Designing an antibody Fv against a Hymenobacter protein

The target is a carboxypeptidase regulatory-like domain-containing protein from Hymenobacter: MREQEVVHFRTVPGKAPVLFGQVQAVDDAGRYPMATSSVSVDGKVYYTNALGAYRVPVAVGKHQLVVEHTGVRSSRASVKVEPGDSVQVNFYLRYAD

The starting binder is an antibody Fv with a heavy chain (HC) and a light chain (LC): VH: EVQLQQSGAELVKPGASVKLSCTASGFTILNFYMHWVKQRPEQGLEWIGRIFPATGATKYDPKFQGKATITADTSSNTAYLQLSSLTSEDTAVYYCARLTYRRYWGQGTTLTVSS VL: DIVLTQSQKFMSTSVGDRVSVTCKASQNVGNKLAWYQQKPGQSPKALIYSASKRYSGVPDRFTGSGSGTDFTLTISNVQSEDLAEYFCQQYYNDLITFGGGTKLEIK

The predicted pose of the binder on its target:
């Protein structure tokens, strides 16, 4: 199973680009939204809401994401954002052994 | 260490309501489904329902729809089971459980409904 | 509802024997089946998940097998502390159900 899913959406020209998505834990029984996960975008930290969702306006260019939560393995993604992009990055985390 | 500590035994009259509690330690209930299960000697284990505390979303077995109400308080790390319109059929041991990843059960709460 | 049937309500065995507890599902549940042990006066303890995977700390003598509709918990080299009731549980869908249980007696 892949750790991340990245989907690019072309939006209205001139709007600030955004990174958004969900953080979920995954096990043999299913998927679980991970509230209060730390989502670091280029070192600045944001937190997921009760549904495990995050949304971060970003500059055009390459961005590094690091997702962390207690009890799960951290996950990293690198994405390139173009003008007017909305880029969805979903994280599927494994519980730490 | 993970523990699910349930409230003490209850003796109640038919027609009353009761609210049972289950307090977790060693993990936050926020991101786990919390389940309630009924056990009677001749009926085995019956799943009542579950809650996902982060969203408050619940799901119940149809047999318990209208009988049971499951809630959670993430600030106290506690899940609750409320049972209404009690009858002798509600006499049982009630367990709370975390049934995902590593599975844990509370010690059980004995409910006796007696006139 | 997915019905889980454990056809043997009681089984009797001796220390050192091999015993098998069966569980039949009313529909295909893939490998989404767990096994629990409940000793007298205690809450259930999980033994097996995903039909055949042991939890950490569960002795090797407990083996789960099967998929789809037919599942088996096998206890090899039975020990006196294995006196318990054994339940299967499916988690294929949101409506969790349990088997009726099998009480294992050690002679």

Residues are numbered sequentially along each chain, not by an antibody scheme, and binder residues carry the prefix HC or LC. Every structure and outcome here is computed, and none comes from measurement.

The site mixes strands and loops. On the target, Asp27, Asp28 and Asp97 offer acidic groups, Tyr32 and Tyr95 offer aromatic rings, and Pro33, Met34 and Ala35 form a nonpolar stretch. At the start, the first and second HC loops cover target residues 32 to 35, the third HC loop reaches target Asp27, Tyr32 and Tyr95, and the LC gathers around target Asp28. Each candidate is built from and compared with the reference, the best design so far, which is initially the starting Fv.

The first candidate has isoleucine in place of HC Phe52, in the second HC loop, and ranks far worse. The phenylalanine rests against target Tyr32 and Pro33, whereas with isoleucine no reliable arrangement of the complex emerges. Flat rings pair well with proline and with other rings, so a branched aliphatic side chain is probably a poor substitute despite being nonpolar.

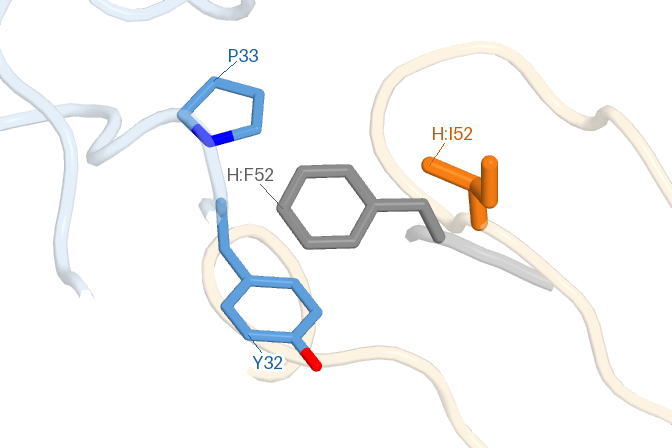
Isoleucine in place of HC Phe52, with the old side chain gray, the new one orange, and target Tyr32 and Pro33 blue. Each close-up shows one of several predicted models, with close polar atoms joined by dashes; the text counts only contacts that most of the models share.

Tyrosine in place of HC Leu30, valine in place of HC Phe32 and tyrosine in place of LC Ser50 together rank about level with the reference, which stays. HC Tyr30 keeps the contact with target Ala35 and adds a hydrogen bond to Thr36, HC Val32 still meets target Tyr95, and LC Tyr50 lies against target Asp28 and bonds to its backbone. Elsewhere, HC Arg98 gains a salt bridge to target Asp97, while HC Phe52 leaves target Pro33 and HC Tyr101 loses its bond to target Asp27. Such gains and losses may cancel.

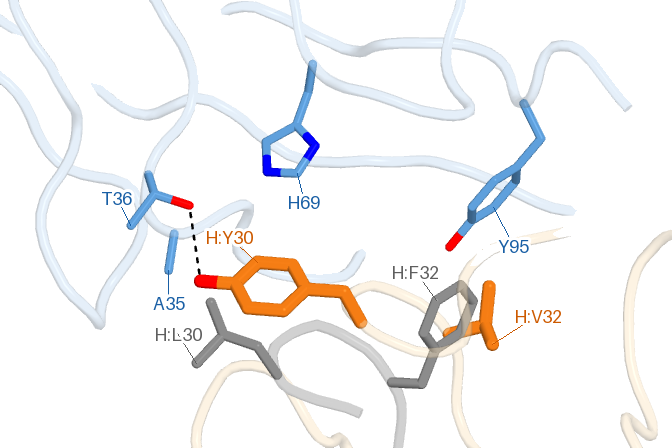
Tyrosine in place of HC Leu30 and valine in place of HC Phe32, with target Ala35, Thr36, His69 and Tyr95.

Glycine in place of HC Leu30, in the first HC loop, is disfavored by the calculation. Leucine sits against target Ala35, and glycine makes no lasting contact. The likely cost is lost nonpolar surface, perhaps along with a more flexible loop.

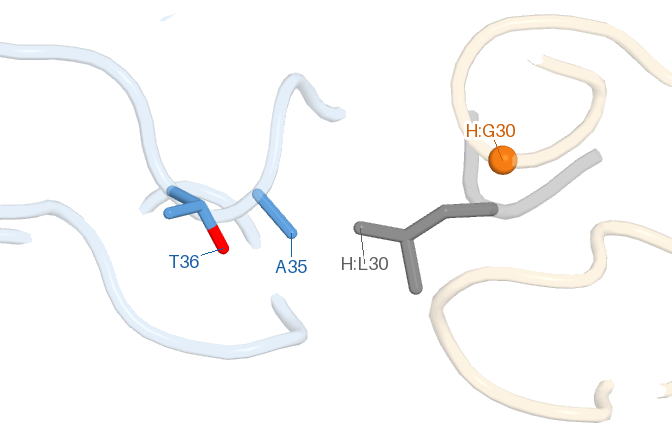
Glycine in place of HC Leu30, beside target Ala35 and Thr36.

A candidate with proline in place of HC Thr55, leucine in place of HC Thr100 and glycine in place of LC Tyr91 gives a large predicted loss. In the reference, HC Thr55 touches target Ala50, HC Thr100 hydrogen-bonds to target Asp27 and Tyr32, and LC Tyr91 bonds to target Asp28. The new complex is too uncertain for its contacts to be read, and no single replacement can be blamed.

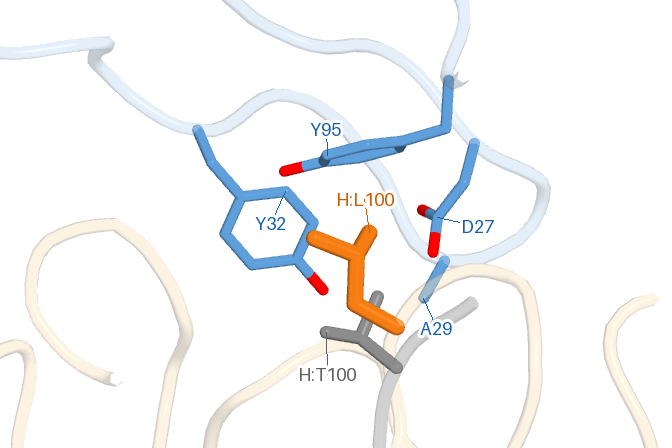
Leucine in place of HC Thr100, with target Asp27, Ala29, Tyr32 and Tyr95.

Leucine in place of HC Tyr101, in the third HC loop, ranks worse. The tyrosine lies against target Tyr95, hydrogen-bonds to the backbone of target Ala96 and uses its own backbone to bond to target Asp27. Leucine only grazes that aspartate, and neighboring HC Thr100 loses its bond to target Tyr32. Nonpolar bulk apparently cannot stand in for a ring with a polar tip.

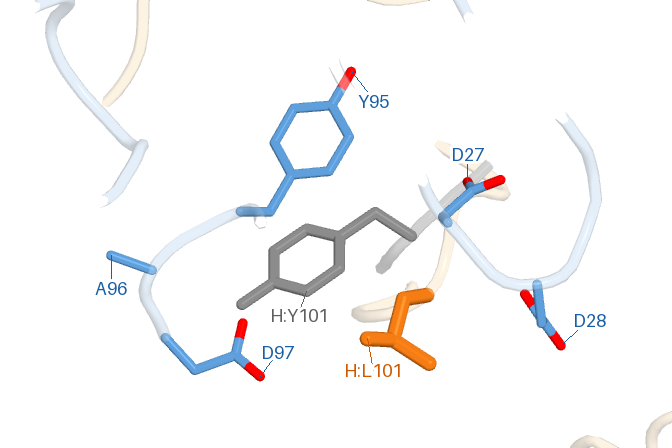
Leucine in place of HC Tyr101, with target Asp27, Asp28, Tyr95, Ala96 and Asp97.

With valine in place of HC Arg102, the next residue along, the result is a predicted loss. Arginine makes only marginal contact with target Asp97, and valine has no stable partner. The bond from HC Thr100 to target Tyr32 also goes. A positive charge may help near this acidic surface even without close contact.

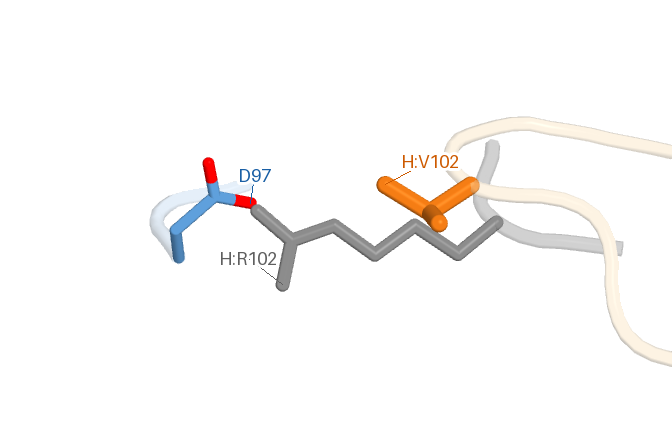
Valine in place of HC Arg102, near target Asp97.

Alanine in place of HC Tyr33, in the first HC loop, is disfavored. The binder's ring leans on target Tyr32, a contact that alanine does not keep. HC Phe52 also parts from target Pro33, and HC Thr100 loses its bond to target Tyr32, which suggests that the ring helps position its neighbors.

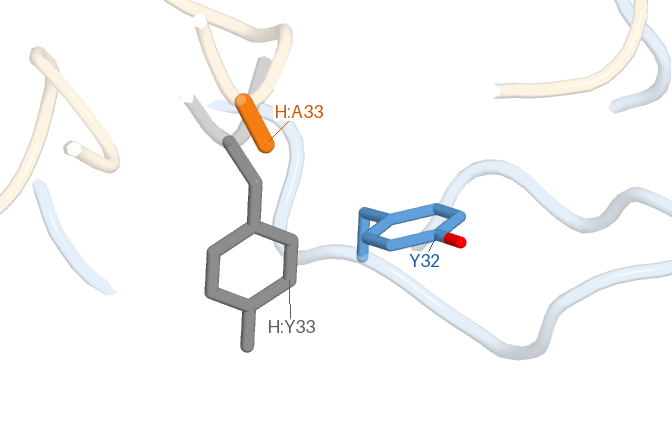
Alanine in place of HC Tyr33, beside target Tyr32.

Isoleucine in place of HC Ala54, in the second HC loop, ranks worse. Alanine just brushes target Ala35 and Ala50, and the isoleucine candidate cannot be placed on the target with confidence. There may be too little room for a larger side chain, though the contacts do not establish this.

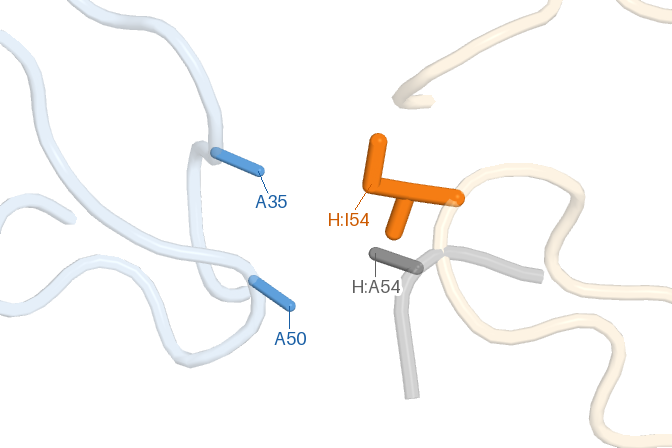
Isoleucine in place of HC Ala54, near target Ala35 and Ala50.

Phenylalanine in place of LC Tyr55, in the second LC loop, is favored by the calculation and enters the reference. Neither residue is in sustained contact with the target, and HC Thr100 loses its hydrogen bond to target Tyr32. The contacts do not explain this gain.

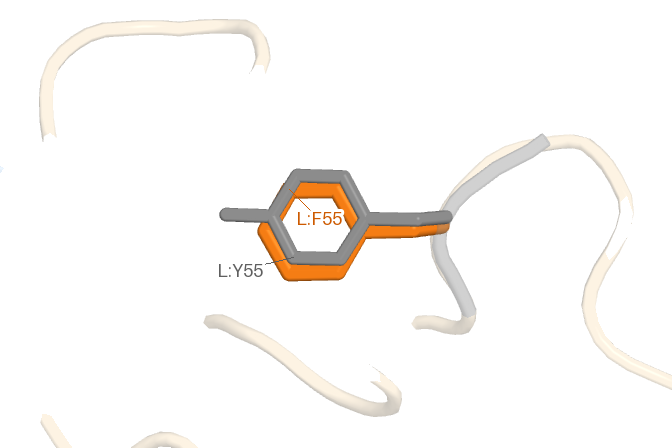
Phenylalanine in place of LC Tyr55, with no target residue close enough to be drawn.

Glutamate in place of LC Tyr91, in the third LC loop, ranks far worse than this new reference. Tyrosine covers target Asp28 and Ala29 and hydrogen-bonds to the aspartate, while glutamate yields no trustworthy model of the complex. Removing the ring and setting one negative charge beside another are both plausible causes.

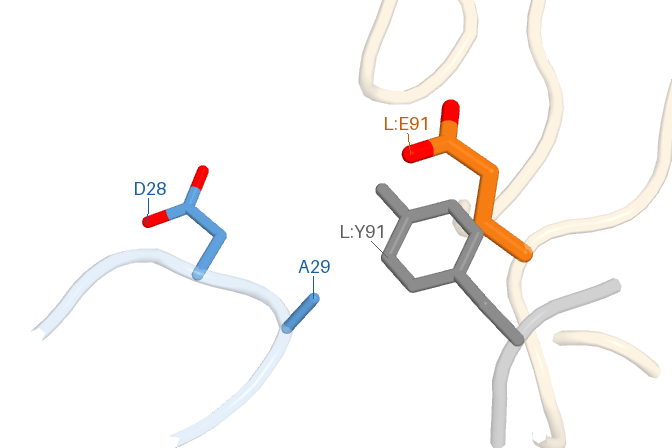
Glutamate in place of LC Tyr91, beside target Asp28 and Ala29.

Lysine in place of HC Tyr101 brings a large predicted loss. The backbone bond to target Asp27 survives, but the contact with target Tyr95 goes, as does the hydrogen bond that the tyrosine now makes to target Asp97. HC Thr100 also leaves target Tyr95. Taken with the leucine result, this suggests that the position needs tyrosine's shape and that a complementary charge is not enough.

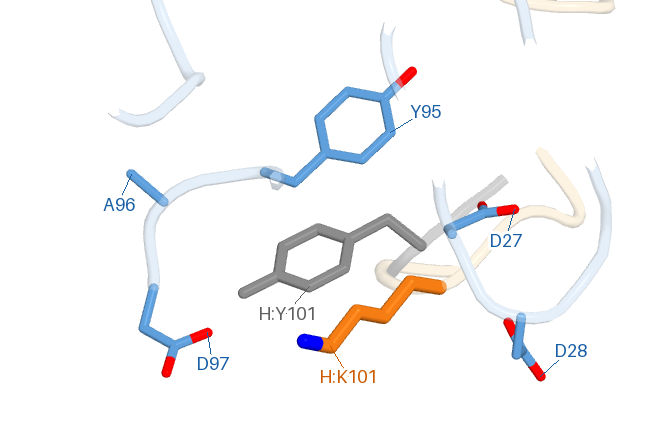
Lysine in place of HC Tyr101, with target Asp27, Asp28, Tyr95, Ala96 and Asp97.

Asparagine in place of HC Thr100 ranks better and is carried forward. By this stage threonine touches target Tyr32 and Tyr95 without hydrogen-bonding to the target. Asparagine stays against target Tyr32 and bonds to Asp27 and Tyr95. Its amide can both donate and accept hydrogen bonds, which probably outweighs the loss of a bond between LC Ser50 and target Asp28.

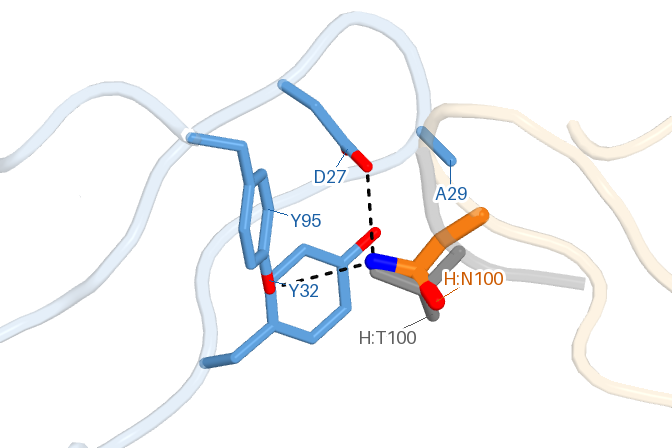
Asparagine in place of HC Thr100, with target Asp27, Ala29, Tyr32 and Tyr95.

Phenylalanine in place of HC Leu30 is disfavored. Leucine now spans target Ala35 and Thr36, but phenylalanine meets only Ala35, and HC Asn31 no longer nestles against that alanine. Fit may matter more than size here: glycine also ranks worse, and tyrosine draws level in a candidate where other replacements obscure its effect.

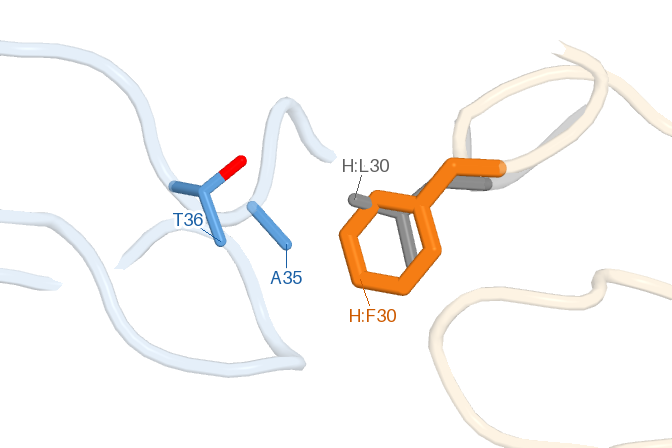
Phenylalanine in place of HC Leu30, beside target Ala35 and Thr36.

Phenylalanine in place of LC Tyr91 ranks worse. The ring still reaches target Ala29, but both the hydrogen bond and the close contact with target Asp28 disappear. Since only a hydroxyl is removed, the comparison points to that group as a useful donor to the aspartate.

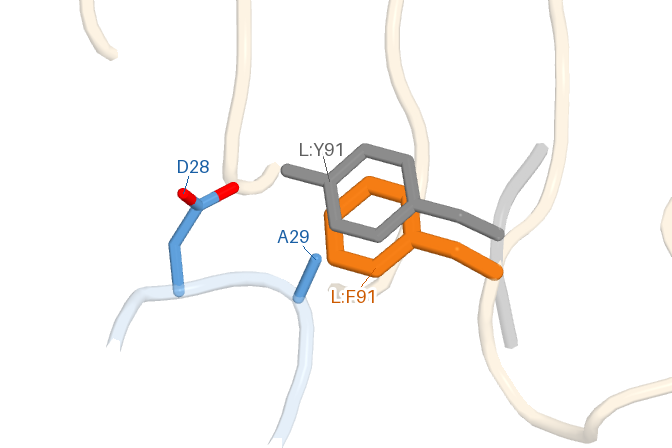
Phenylalanine in place of LC Tyr91, beside target Asp28 and Ala29.

Aspartate in place of HC Asn31, in the first HC loop, gives a predicted loss. Both residues touch target Met34 and hydrogen-bond to His69, but aspartate gives up target Ala35, including the bond to its backbone. HC Leu30 also leaves target Thr36. The two side chains are nearly the same shape, so the missing amide donor or the added negative charge is the likely cause.

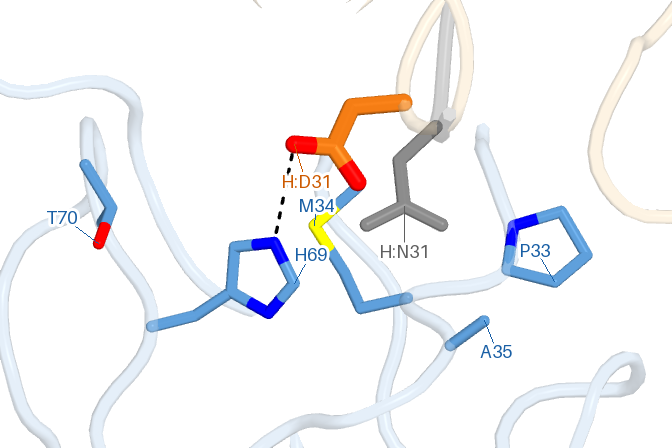
Aspartate in place of HC Asn31, with target Pro33, Met34, Ala35, His69 and Thr70.

Tryptophan in place of HC Phe32, tyrosine in place of HC Phe52 and arginine in place of HC Gly56 together give a predicted gain, and all three join the reference. HC Trp32 keeps the contact with target Tyr95. HC Phe52 by now meets only target Pro33, whereas tyrosine covers both Tyr32 and Pro33 of the target and hydrogen-bonds to the proline backbone. HC Arg56 has no stable partner on the target. LC Ser50 regains its bond to target Asp28, although HC Arg103 loses a salt bridge and LC Tyr49 a contact with that residue, and HC Asn100 loses its bond to target Tyr95. The new hydroxyl is an attractive explanation, but no candidate tests it alone.

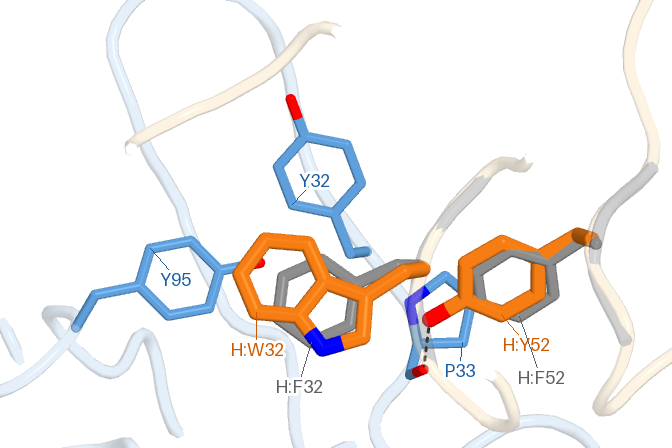
Tyrosine in place of HC Phe52 and tryptophan in place of HC Phe32, with target Tyr32, Pro33 and Tyr95.

Phenylalanine in place of HC Tyr33 leaves the ranking essentially unchanged, and the reference keeps its tyrosine. Either ring rests on target Tyr32. HC Asn100 gains a bond to that residue, while HC Leu30 loses touch with target Thr36. Read alongside the alanine result, this implies that the ring matters here and the hydroxyl adds little.

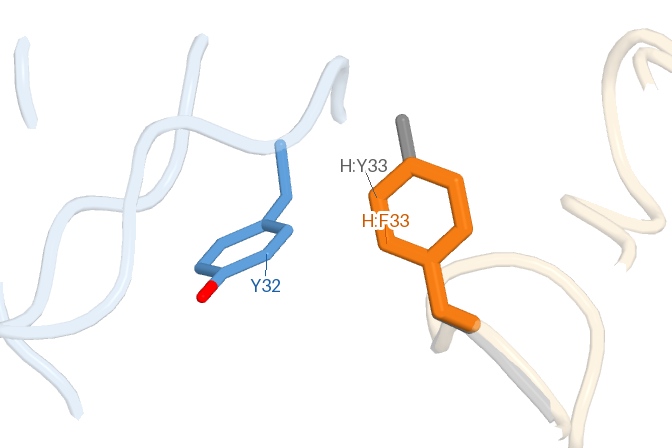
Phenylalanine in place of HC Tyr33, beside target Tyr32.

The best design overall carries HC Trp32, HC Tyr52, HC Arg56, HC Asn100 and LC Phe55. It ranks far better than the starting Fv, and its interface is predicted with confidence.

Its sequence is: VH: EVQLQQSGAELVKPGASVKLSCTASGFTILNWYMHWVKQRPEQGLEWIGRIYPATRATKYDPKFQGKATITADTSSNTAYLQLSSLTSEDTAVYYCARLNYRRYWGQGTTLTVSS VL: DIVLTQSQKFMSTSVGDRVSVTCKASQNVGNKLAWYQQKPGQSPKALIYSASKRFSGVPDRFTGSGSGTDFTLTISNVQSEDLAEYFCQQYYNDLITFGGGTKLEIK

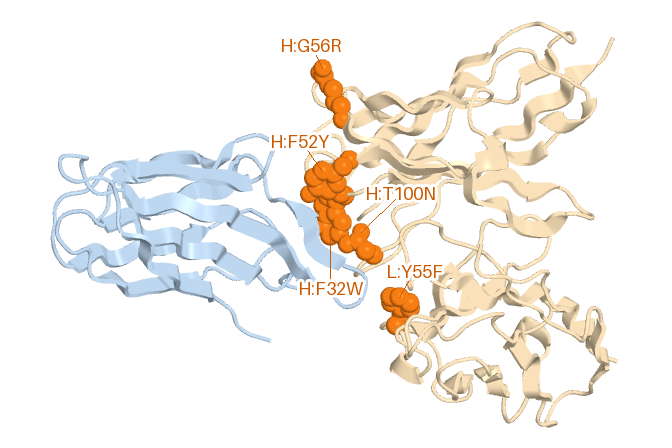
The whole final complex, with the target pale blue, the binder pale orange and the side chains that differ from the start as orange spheres.

Against this target, the predictions favor aromatic rings over target Tyr32, Pro33 and Tyr95. That means tyrosine or phenylalanine at HC 33, a ring at HC 52 and tyrosine at HC 101. HC Tyr52, HC Trp32 and HC Arg56 are supported only as a set, and LC Phe55 is favored for no reason evident at the interface. For the target's acidic groups and exposed backbone, the predictions favor well-placed polar partners: HC Asn31 for Ala35 and His69, HC Asn100 for Asp27, LC Tyr91 for Asp28, and HC Arg102, which forms a salt bridge to Asp97 in the best design. They also favor keeping leucine at HC 30 and the small alanine at HC 54. The changes to avoid, by the same calculations, are trading the rings at HC 33, HC 52 or HC 101 for nonaromatic side chains, removing the hydroxyl of LC Tyr91, and putting an acidic residue at HC 31 or LC 91.